Researcher: The target is a putative pterin-4-alpha-carbinolamine dehydratase from Sphaerotilus, possibly one domain of it. The site is a mostly helical surface with neighbouring loops.

Target sequence: MQHQDLLDPDALRLALAELPLWTLDTERGTLTRRLRFASFAEAFGFMAEIALHAERHDHHPEWFNVYNRVDVAWTSHDVQGVSARDVVMARLCDAAAARRLQTPAP

Starting nanobody, numbered sequentially along the chain: QVKLEESGGGLVQAGGSLRLSCAASGRSLSDYVMGWFRQTPGKERELVAAISWSGSVTHYADSVKGRFTISRDNAKSTVYLQMNSLKPEDTAVYYCAAGDVLGAKLYWGPGTQVTVSS

The two are predicted to dock like this:
Amino acid sequence: MQHQDLLDPDALRLALAELPLWTLDTERGTLTRRLRFASFAEAFGFMAEIALHAERHDHHPEWFNVYNRVDVAWTSHDVQGVSARDVVMARLCDAAAARRLQTPAP
Amino acid sequence: QVKLEESGGGLVQAGGSLRLSCAASGRSLSDYVMGWFRQTPGKERELVAAISWSGSVTHYADSVKGRFTISRDNAKSTVYLQMNSLKPEDTAVYYCAAGDVLGAKLYWGPGTQVTVSS
């Protein structure tokens, strides 16, 4: 048995070094990023891709969408803070965003 | 599994420099966030410096900014910590750590002692 979902402070500090676009809110125990896409369609495509990852990993975001803006937050209520699963999902978000934010509009 | 081994520690006078190396074997470093931690007896381990897998993002503790530089050479599977303008309070065991991208698991080296005399 191991506590893979518990993110010790050293692991968290090291992981955040590769997630410079994310903000850790230590009071709420959340890892957040605000994204702005070229259009609603791109924002929705991002959310749809992340939703599929969230279902596969059984770990779901707290997020807000208006038009081309998506505010994404990851937290793990069972450990009352940020766990390794939140970091994994944040990396998936970065990959999905990079594919959409750097691709020229069709 | 990645295996890490530090080298380059030792005794140095205040104001001096040391360069720590962390050699990896078993697996390539290209998929790891790499970091240097340090610990003195009776205190919590402190993240000193970190570098992203691509090398494009670095992080430093406030106590070492401007004095220490982290770098990586993925072709040699090695991470470096250049430590300049050393102070007695930099005395600690320095540990190399590799952070697994998918699981946030850390792999640790055995540590190397750095002692800065006044």

Modeller: All structures and binding effects here are computed, and only experiments could confirm them. Each round changes the nanobody and is compared with the template, the best design so far.

Researcher: What does alanine 97 to phenylalanine do in CDR3?

Modeller: The starting design has no reliable pose, so Ala97 has no assignable contacts. The predicted effect is negative. The variant does not settle on the target either, leaving the cause unclear.

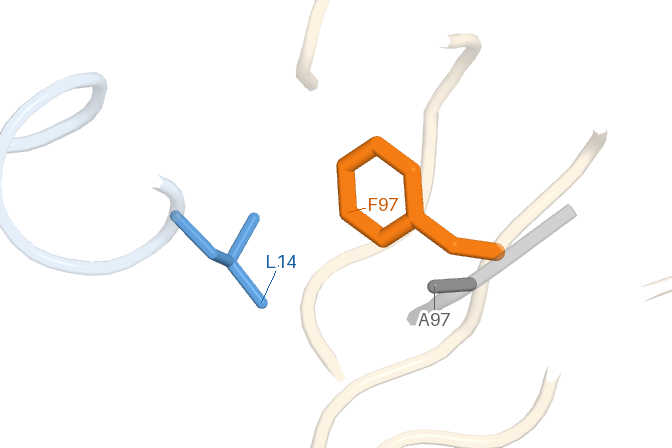
Alanine 97 to phenylalanine near target Leu14, with the old side chain gray, the new one orange and target residues blue. The close-ups each come from a single predicted structure, whose polar contacts are dashed; only those that persist from model to model count as bonds in the text.

Researcher: And alanine 50 to aspartate, serine 52 to aspartate and valine 57 to glycine, in CDR2?

Modeller: None has known partners yet, and together they rank lower. The pose stays uncertain. Added negative charge may suit an acidic patch of the target poorly, but no change is isolated.

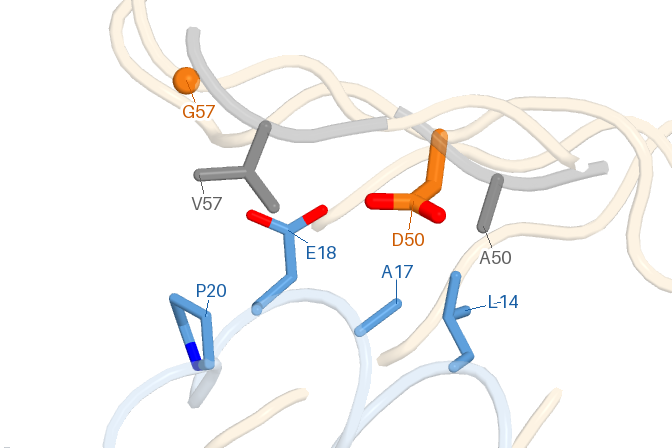
Alanine 50 to aspartate and valine 57 to glycine, with target Leu14, Ala17, Glu18 and Pro20.

Researcher: What about serine 52 to arginine?

Modeller: Again the serine has no defined contacts. The predicted effect is neutral, so the template stays. Arg52 forms a salt bridge with target Glu18 but lies near target Arg91, so repulsion may offset attraction.

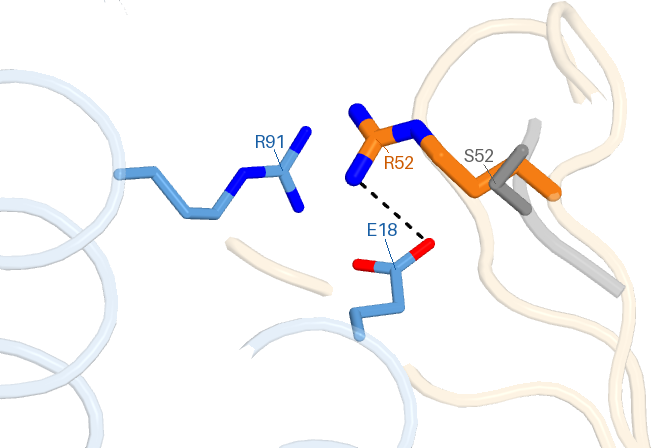
Serine 52 to arginine, with target Glu18 and Arg91 and the old binder overlaid on the new pose.

Researcher: Histidine 59 to isoleucine, also in CDR2?

Modeller: His59 has no established partner, and the variant ranks about level. Ile59 rests against target Leu16 and Ala17, a nonpolar contact that apparently adds too little.

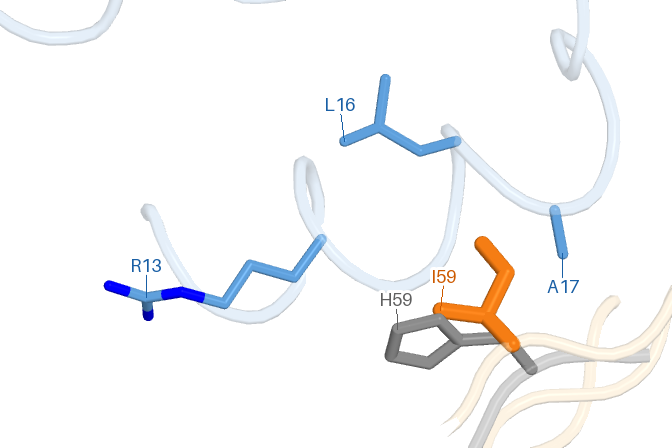
Histidine 59 to isoleucine, with target Arg13, Leu16 and Ala17.

Researcher: How does valine 33 to tryptophan fare in CDR1?

Modeller: Val33's contacts are likewise unresolved. This variant ranks lower and finds no dependable pose. The large ring may be hard to accommodate.

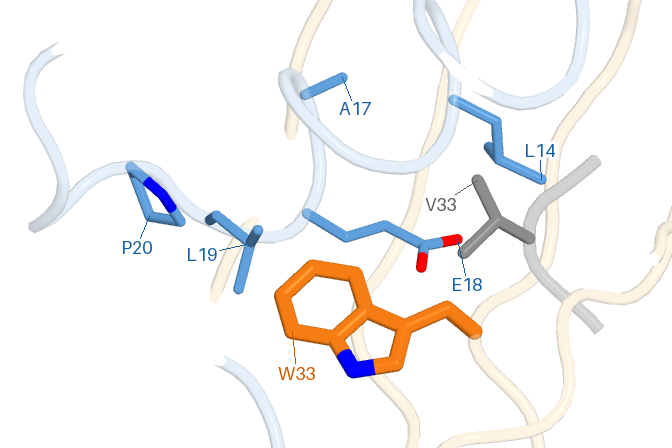
Valine 33 to tryptophan, with target Leu14, Ala17, Glu18 and Pro20.

Researcher: What happens with glycine 99 to leucine in CDR3?

Modeller: Gly99 has neither a side chain nor known contacts. The predicted effect is positive, and this becomes the template. Leu99 nestles against target Ala11, Leu14 and Ala15. The small alanines probably leave room for it to cover this hydrophobic helix face and anchor the nanobody.

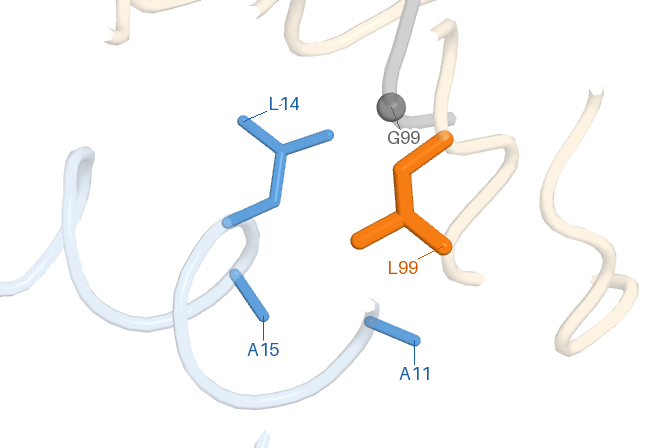
Glycine 99 to leucine, with target Ala11, Leu14 and Ala15.

Researcher: On that template, valine 33 to proline?

Modeller: Val33 now lies against target Leu14 and Glu18. The ranking is essentially unchanged. Pro33 keeps only the Glu18 contact, suggesting that a compact residue suffices here.

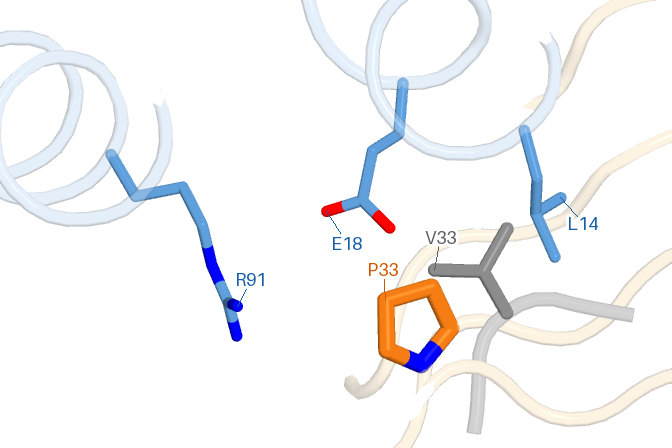
Valine 33 to proline, with target Leu14, Glu18 and Arg91.

Researcher: And glycine 35 to asparagine, in CDR1?

Modeller: Gly35 just grazes target Leu14. The predicted effect is strongly negative, and the pose becomes unreliable. There is probably little room for a polar side chain beside that leucine.

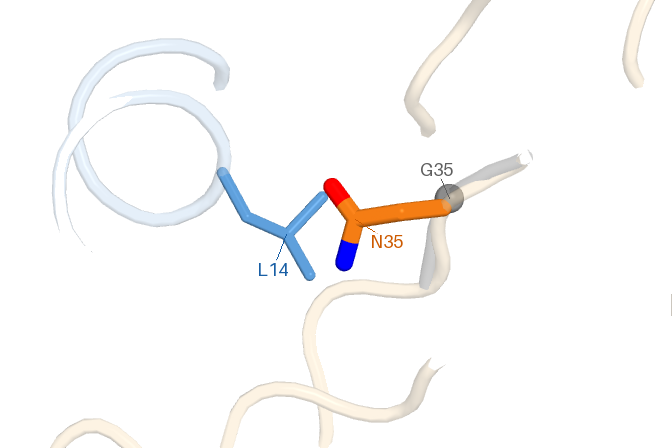
Glycine 35 to asparagine, overlaid on the template's pose beside target Leu14.

Researcher: What about alanine 50 to serine with leucine 106 to isoleucine?

Modeller: Ala50 brushes target Leu14 and Ala17, while Leu106 in CDR3 sits on target Asp10 and Ala11. The pair ranks about the same and is not kept. Ser50 hydrogen-bonds to target Glu18, Ile106 retains the leucine's partners, and nanobody Trp53 reaches target Arg91. The new bond may merely replace one with water.

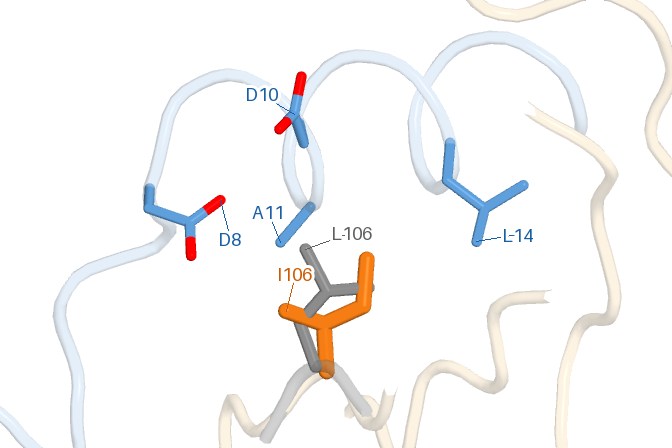
Leucine 106 to isoleucine, with target Asp8, Asp10, Ala11 and Leu14.

Researcher: Glycine 35 to aspartate together with alanine 98 to valine?

Modeller: Gly35 skims target Leu14, and Ala98 in CDR3 has no consistent partner. The design ranks far lower, with no trustworthy pose. Burying a charge at 35 would fit the asparagine result, though the valine may contribute.

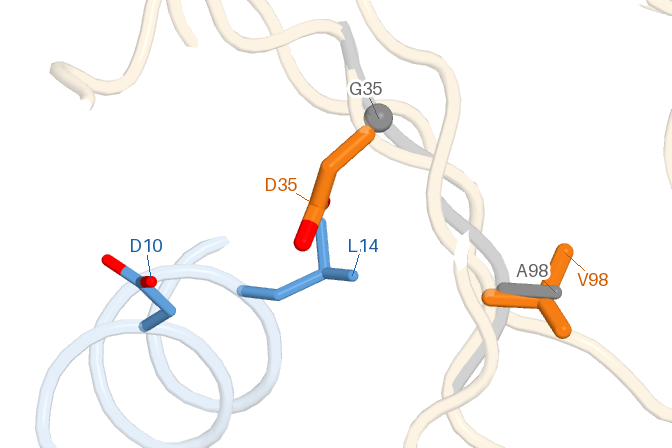
Glycine 35 to aspartate and alanine 98 to valine, overlaid on the template's pose with target Asp10 and Leu14.

Researcher: How about alanine 98 to leucine with leucine 99 to valine?

Modeller: Ala98 makes no lasting contact, whereas Leu99 covers target Ala11, Leu14 and Ala15. The predicted effect is negative. Val99 loses Ala15 and Leu98 only brushes Leu14, although nanobody Thr58 gains target Ala17 and Glu18. Shortening the anchor is a plausible cause, but the changes cannot be separated.

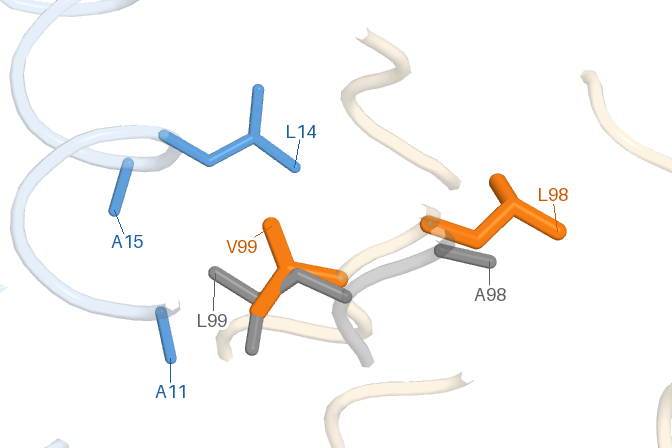
Alanine 98 to leucine and leucine 99 to valine, with target Ala11, Leu14 and Ala15.

Researcher: And alanine 97 to methionine with valine 101 to histidine, both in CDR3?

Modeller: Ala97 lightly touches target Leu14, and Val101 leans on target Val87 and Arg91. This ranks much lower, and no clear pose remains. Methionine may crowd position 97, as phenylalanine might have, or histidine may be too polar for Val87.

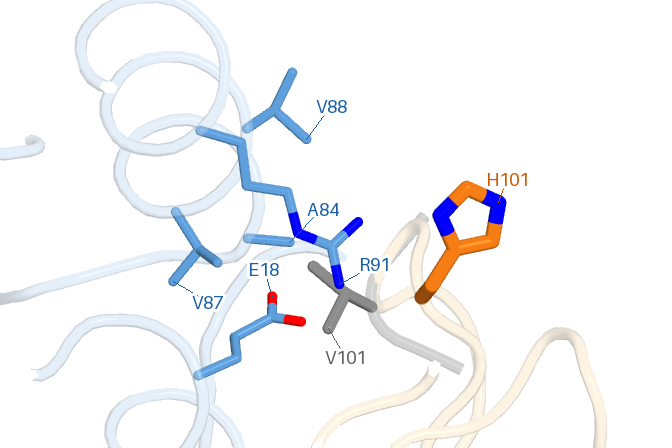
Valine 101 to histidine, overlaid on the template's pose with target Val87, Val88 and Arg91.

Researcher: What comes of tryptophan 53 to methionine and valine 57 to phenylalanine, in CDR2?

Modeller: Trp53 hardly reaches target Glu18, and Val57 rests on target Pro20. The pair ranks higher, so both enter the template. Met53 packs against Glu18 and makes a backbone hydrogen bond to it. Phe57 stays on Pro20, while nanobody His59 loses target Ala17. Flexible methionine may let the loop sit closer, and aromatic rings stack well on proline, so either could be responsible.

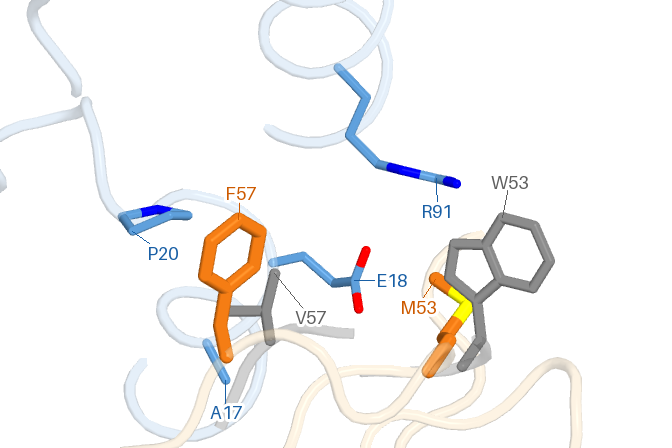
Tryptophan 53 to methionine and valine 57 to phenylalanine, with target Ala17, Glu18, Pro20 and Arg91.

Researcher: What about valine 101 to isoleucine?

Modeller: In this template Val101 contacts target Val87. The predicted effect is positive, and the change is carried forward. Ile101 has the same partner, so the contacts alone do not explain the gain. Its extra carbon may fill the space more snugly.

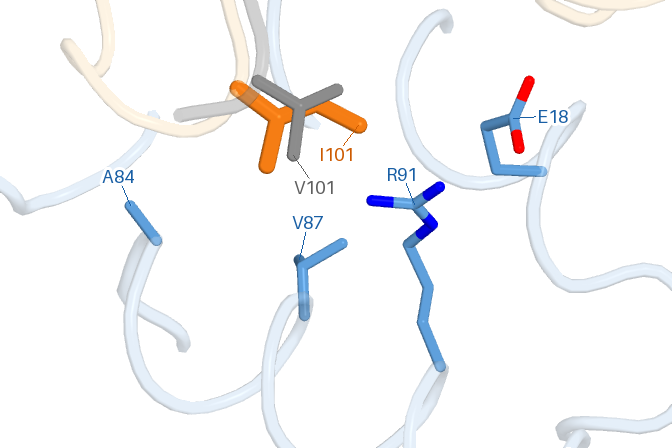
Valine 101 to isoleucine, with target Glu18, Ala84, Val87 and Arg91.

Researcher: And leucine 106 to threonine?

Modeller: Leu106 lies on target Asp10 and Ala11. The predicted effect is neutral, leaving the template as it is. Thr106 only grazes target Ala11 and Leu14, so close packing here seems dispensable.

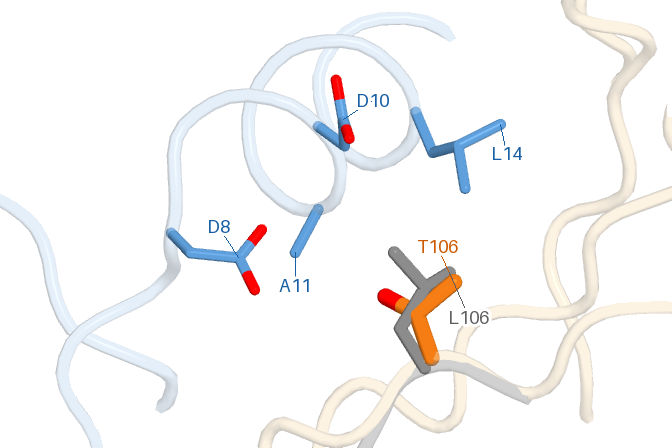
Leucine 106 to threonine, with target Asp8, Asp10, Ala11 and Leu14.

Researcher: Suppose leucine 106 to threonine comes with leucine 102 to tyrosine and glycine 103 to serine, all in CDR3?

Modeller: Leu106 has those same partners, Leu102 brushes target Ala84 and Val88, and Gly103 skims target Gln4. The combination ranks higher and becomes the template. Tyr102 packs against Val88 and hydrogen-bonds to target Arg91, while Ser103 and Thr106 touch only lightly. Nanobody Ile101 also gains Arg91, and nanobody Ala104 gains target Leu7. Threonine alone is neutral, and tyrosine's ring and hydroxyl suit this mixed surface, but its share is not isolated.

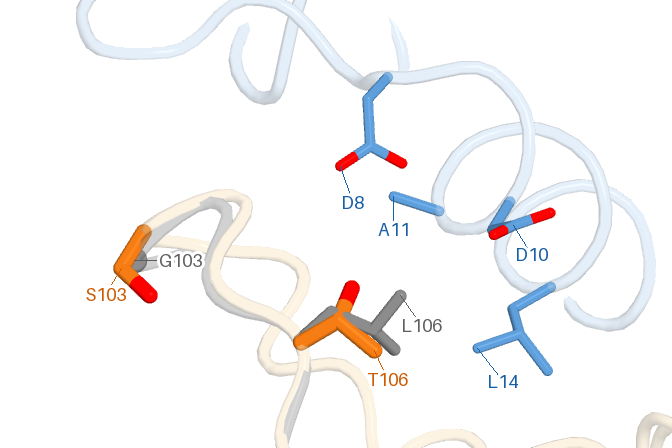
Leucine 106 to threonine and glycine 103 to serine, with target Asp8, Asp10, Ala11 and Leu14.

Researcher: What does serine 52 to phenylalanine do?

Modeller: Ser52 now sits against target Glu18. The predicted effect is strongly negative, and the pose is no longer dependable. A rigid, nonpolar ring probably fits poorly beside that charge, whereas arginine could bend and pair with it.

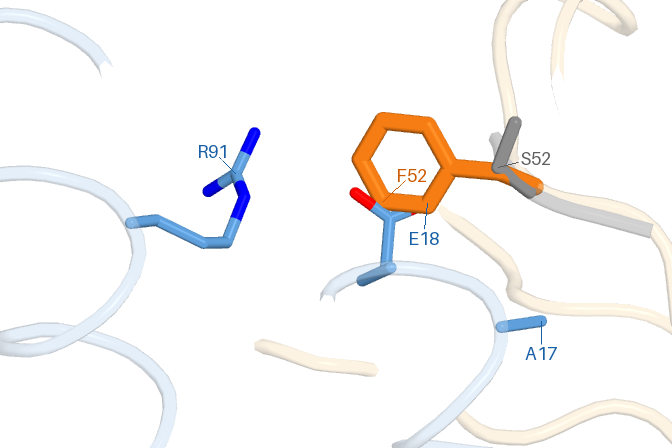
Serine 52 to phenylalanine, overlaid on the template's pose with target Ala17, Glu18 and Arg91.

Researcher: Which design is best overall?

Modeller: The template carrying Met53, Phe57, Leu99, Ile101, Tyr102, Ser103 and Thr106. It ranks far higher than the start and has a confidently predicted interface.

Final sequence: QVKLEESGGGLVQAGGSLRLSCAASGRSLSDYVMGWFRQTPGKERELVAAISMSGSFTHYADSVKGRFTISRDNAKSTVYLQMNSLKPEDTAVYYCAALDIYSAKTYWGPGTQVTVSS

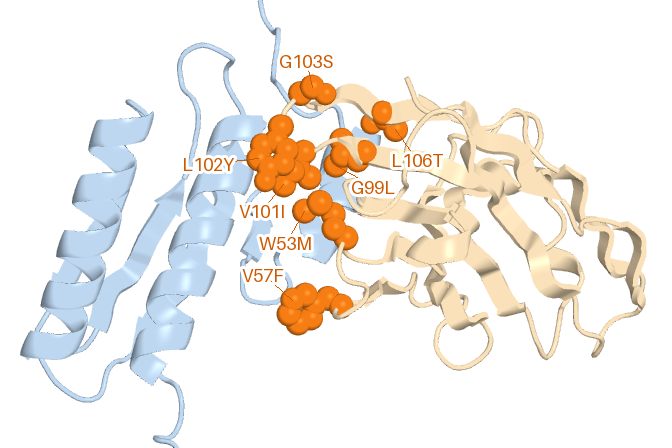
The whole final complex, with the target pale blue, the nanobody pale orange and side chains that differ from the start as orange spheres.

Researcher: So what does this target want from a binder?

Modeller: The predictions favor hydrophobic cover on two helical patches. Nanobody Leu99 covers target Ala11, Leu14 and Ala15, while nanobody Ile101 and Tyr102 meet target Val87, Val88 and Arg91, with tyrosine adding a hydrogen bond. Around target Glu18 they favor a compact residue at 33, serine at 52 and flexible Met53, with aromatic Phe57 on target Pro20.

The unchanged framework also contributes: Arg45 forms a salt bridge with target Asp10, Phe37 and Trp108 pack against that aspartate, and Leu47 lies on target Arg13.

The predictions favor keeping glycine at 35 and alanine at 97, and avoiding aromatic bulk at 33 and 52. Less certainly, since these come from combined changes, they disfavor acidic residues in CDR2, a shorter side chain at 99 and histidine at 101.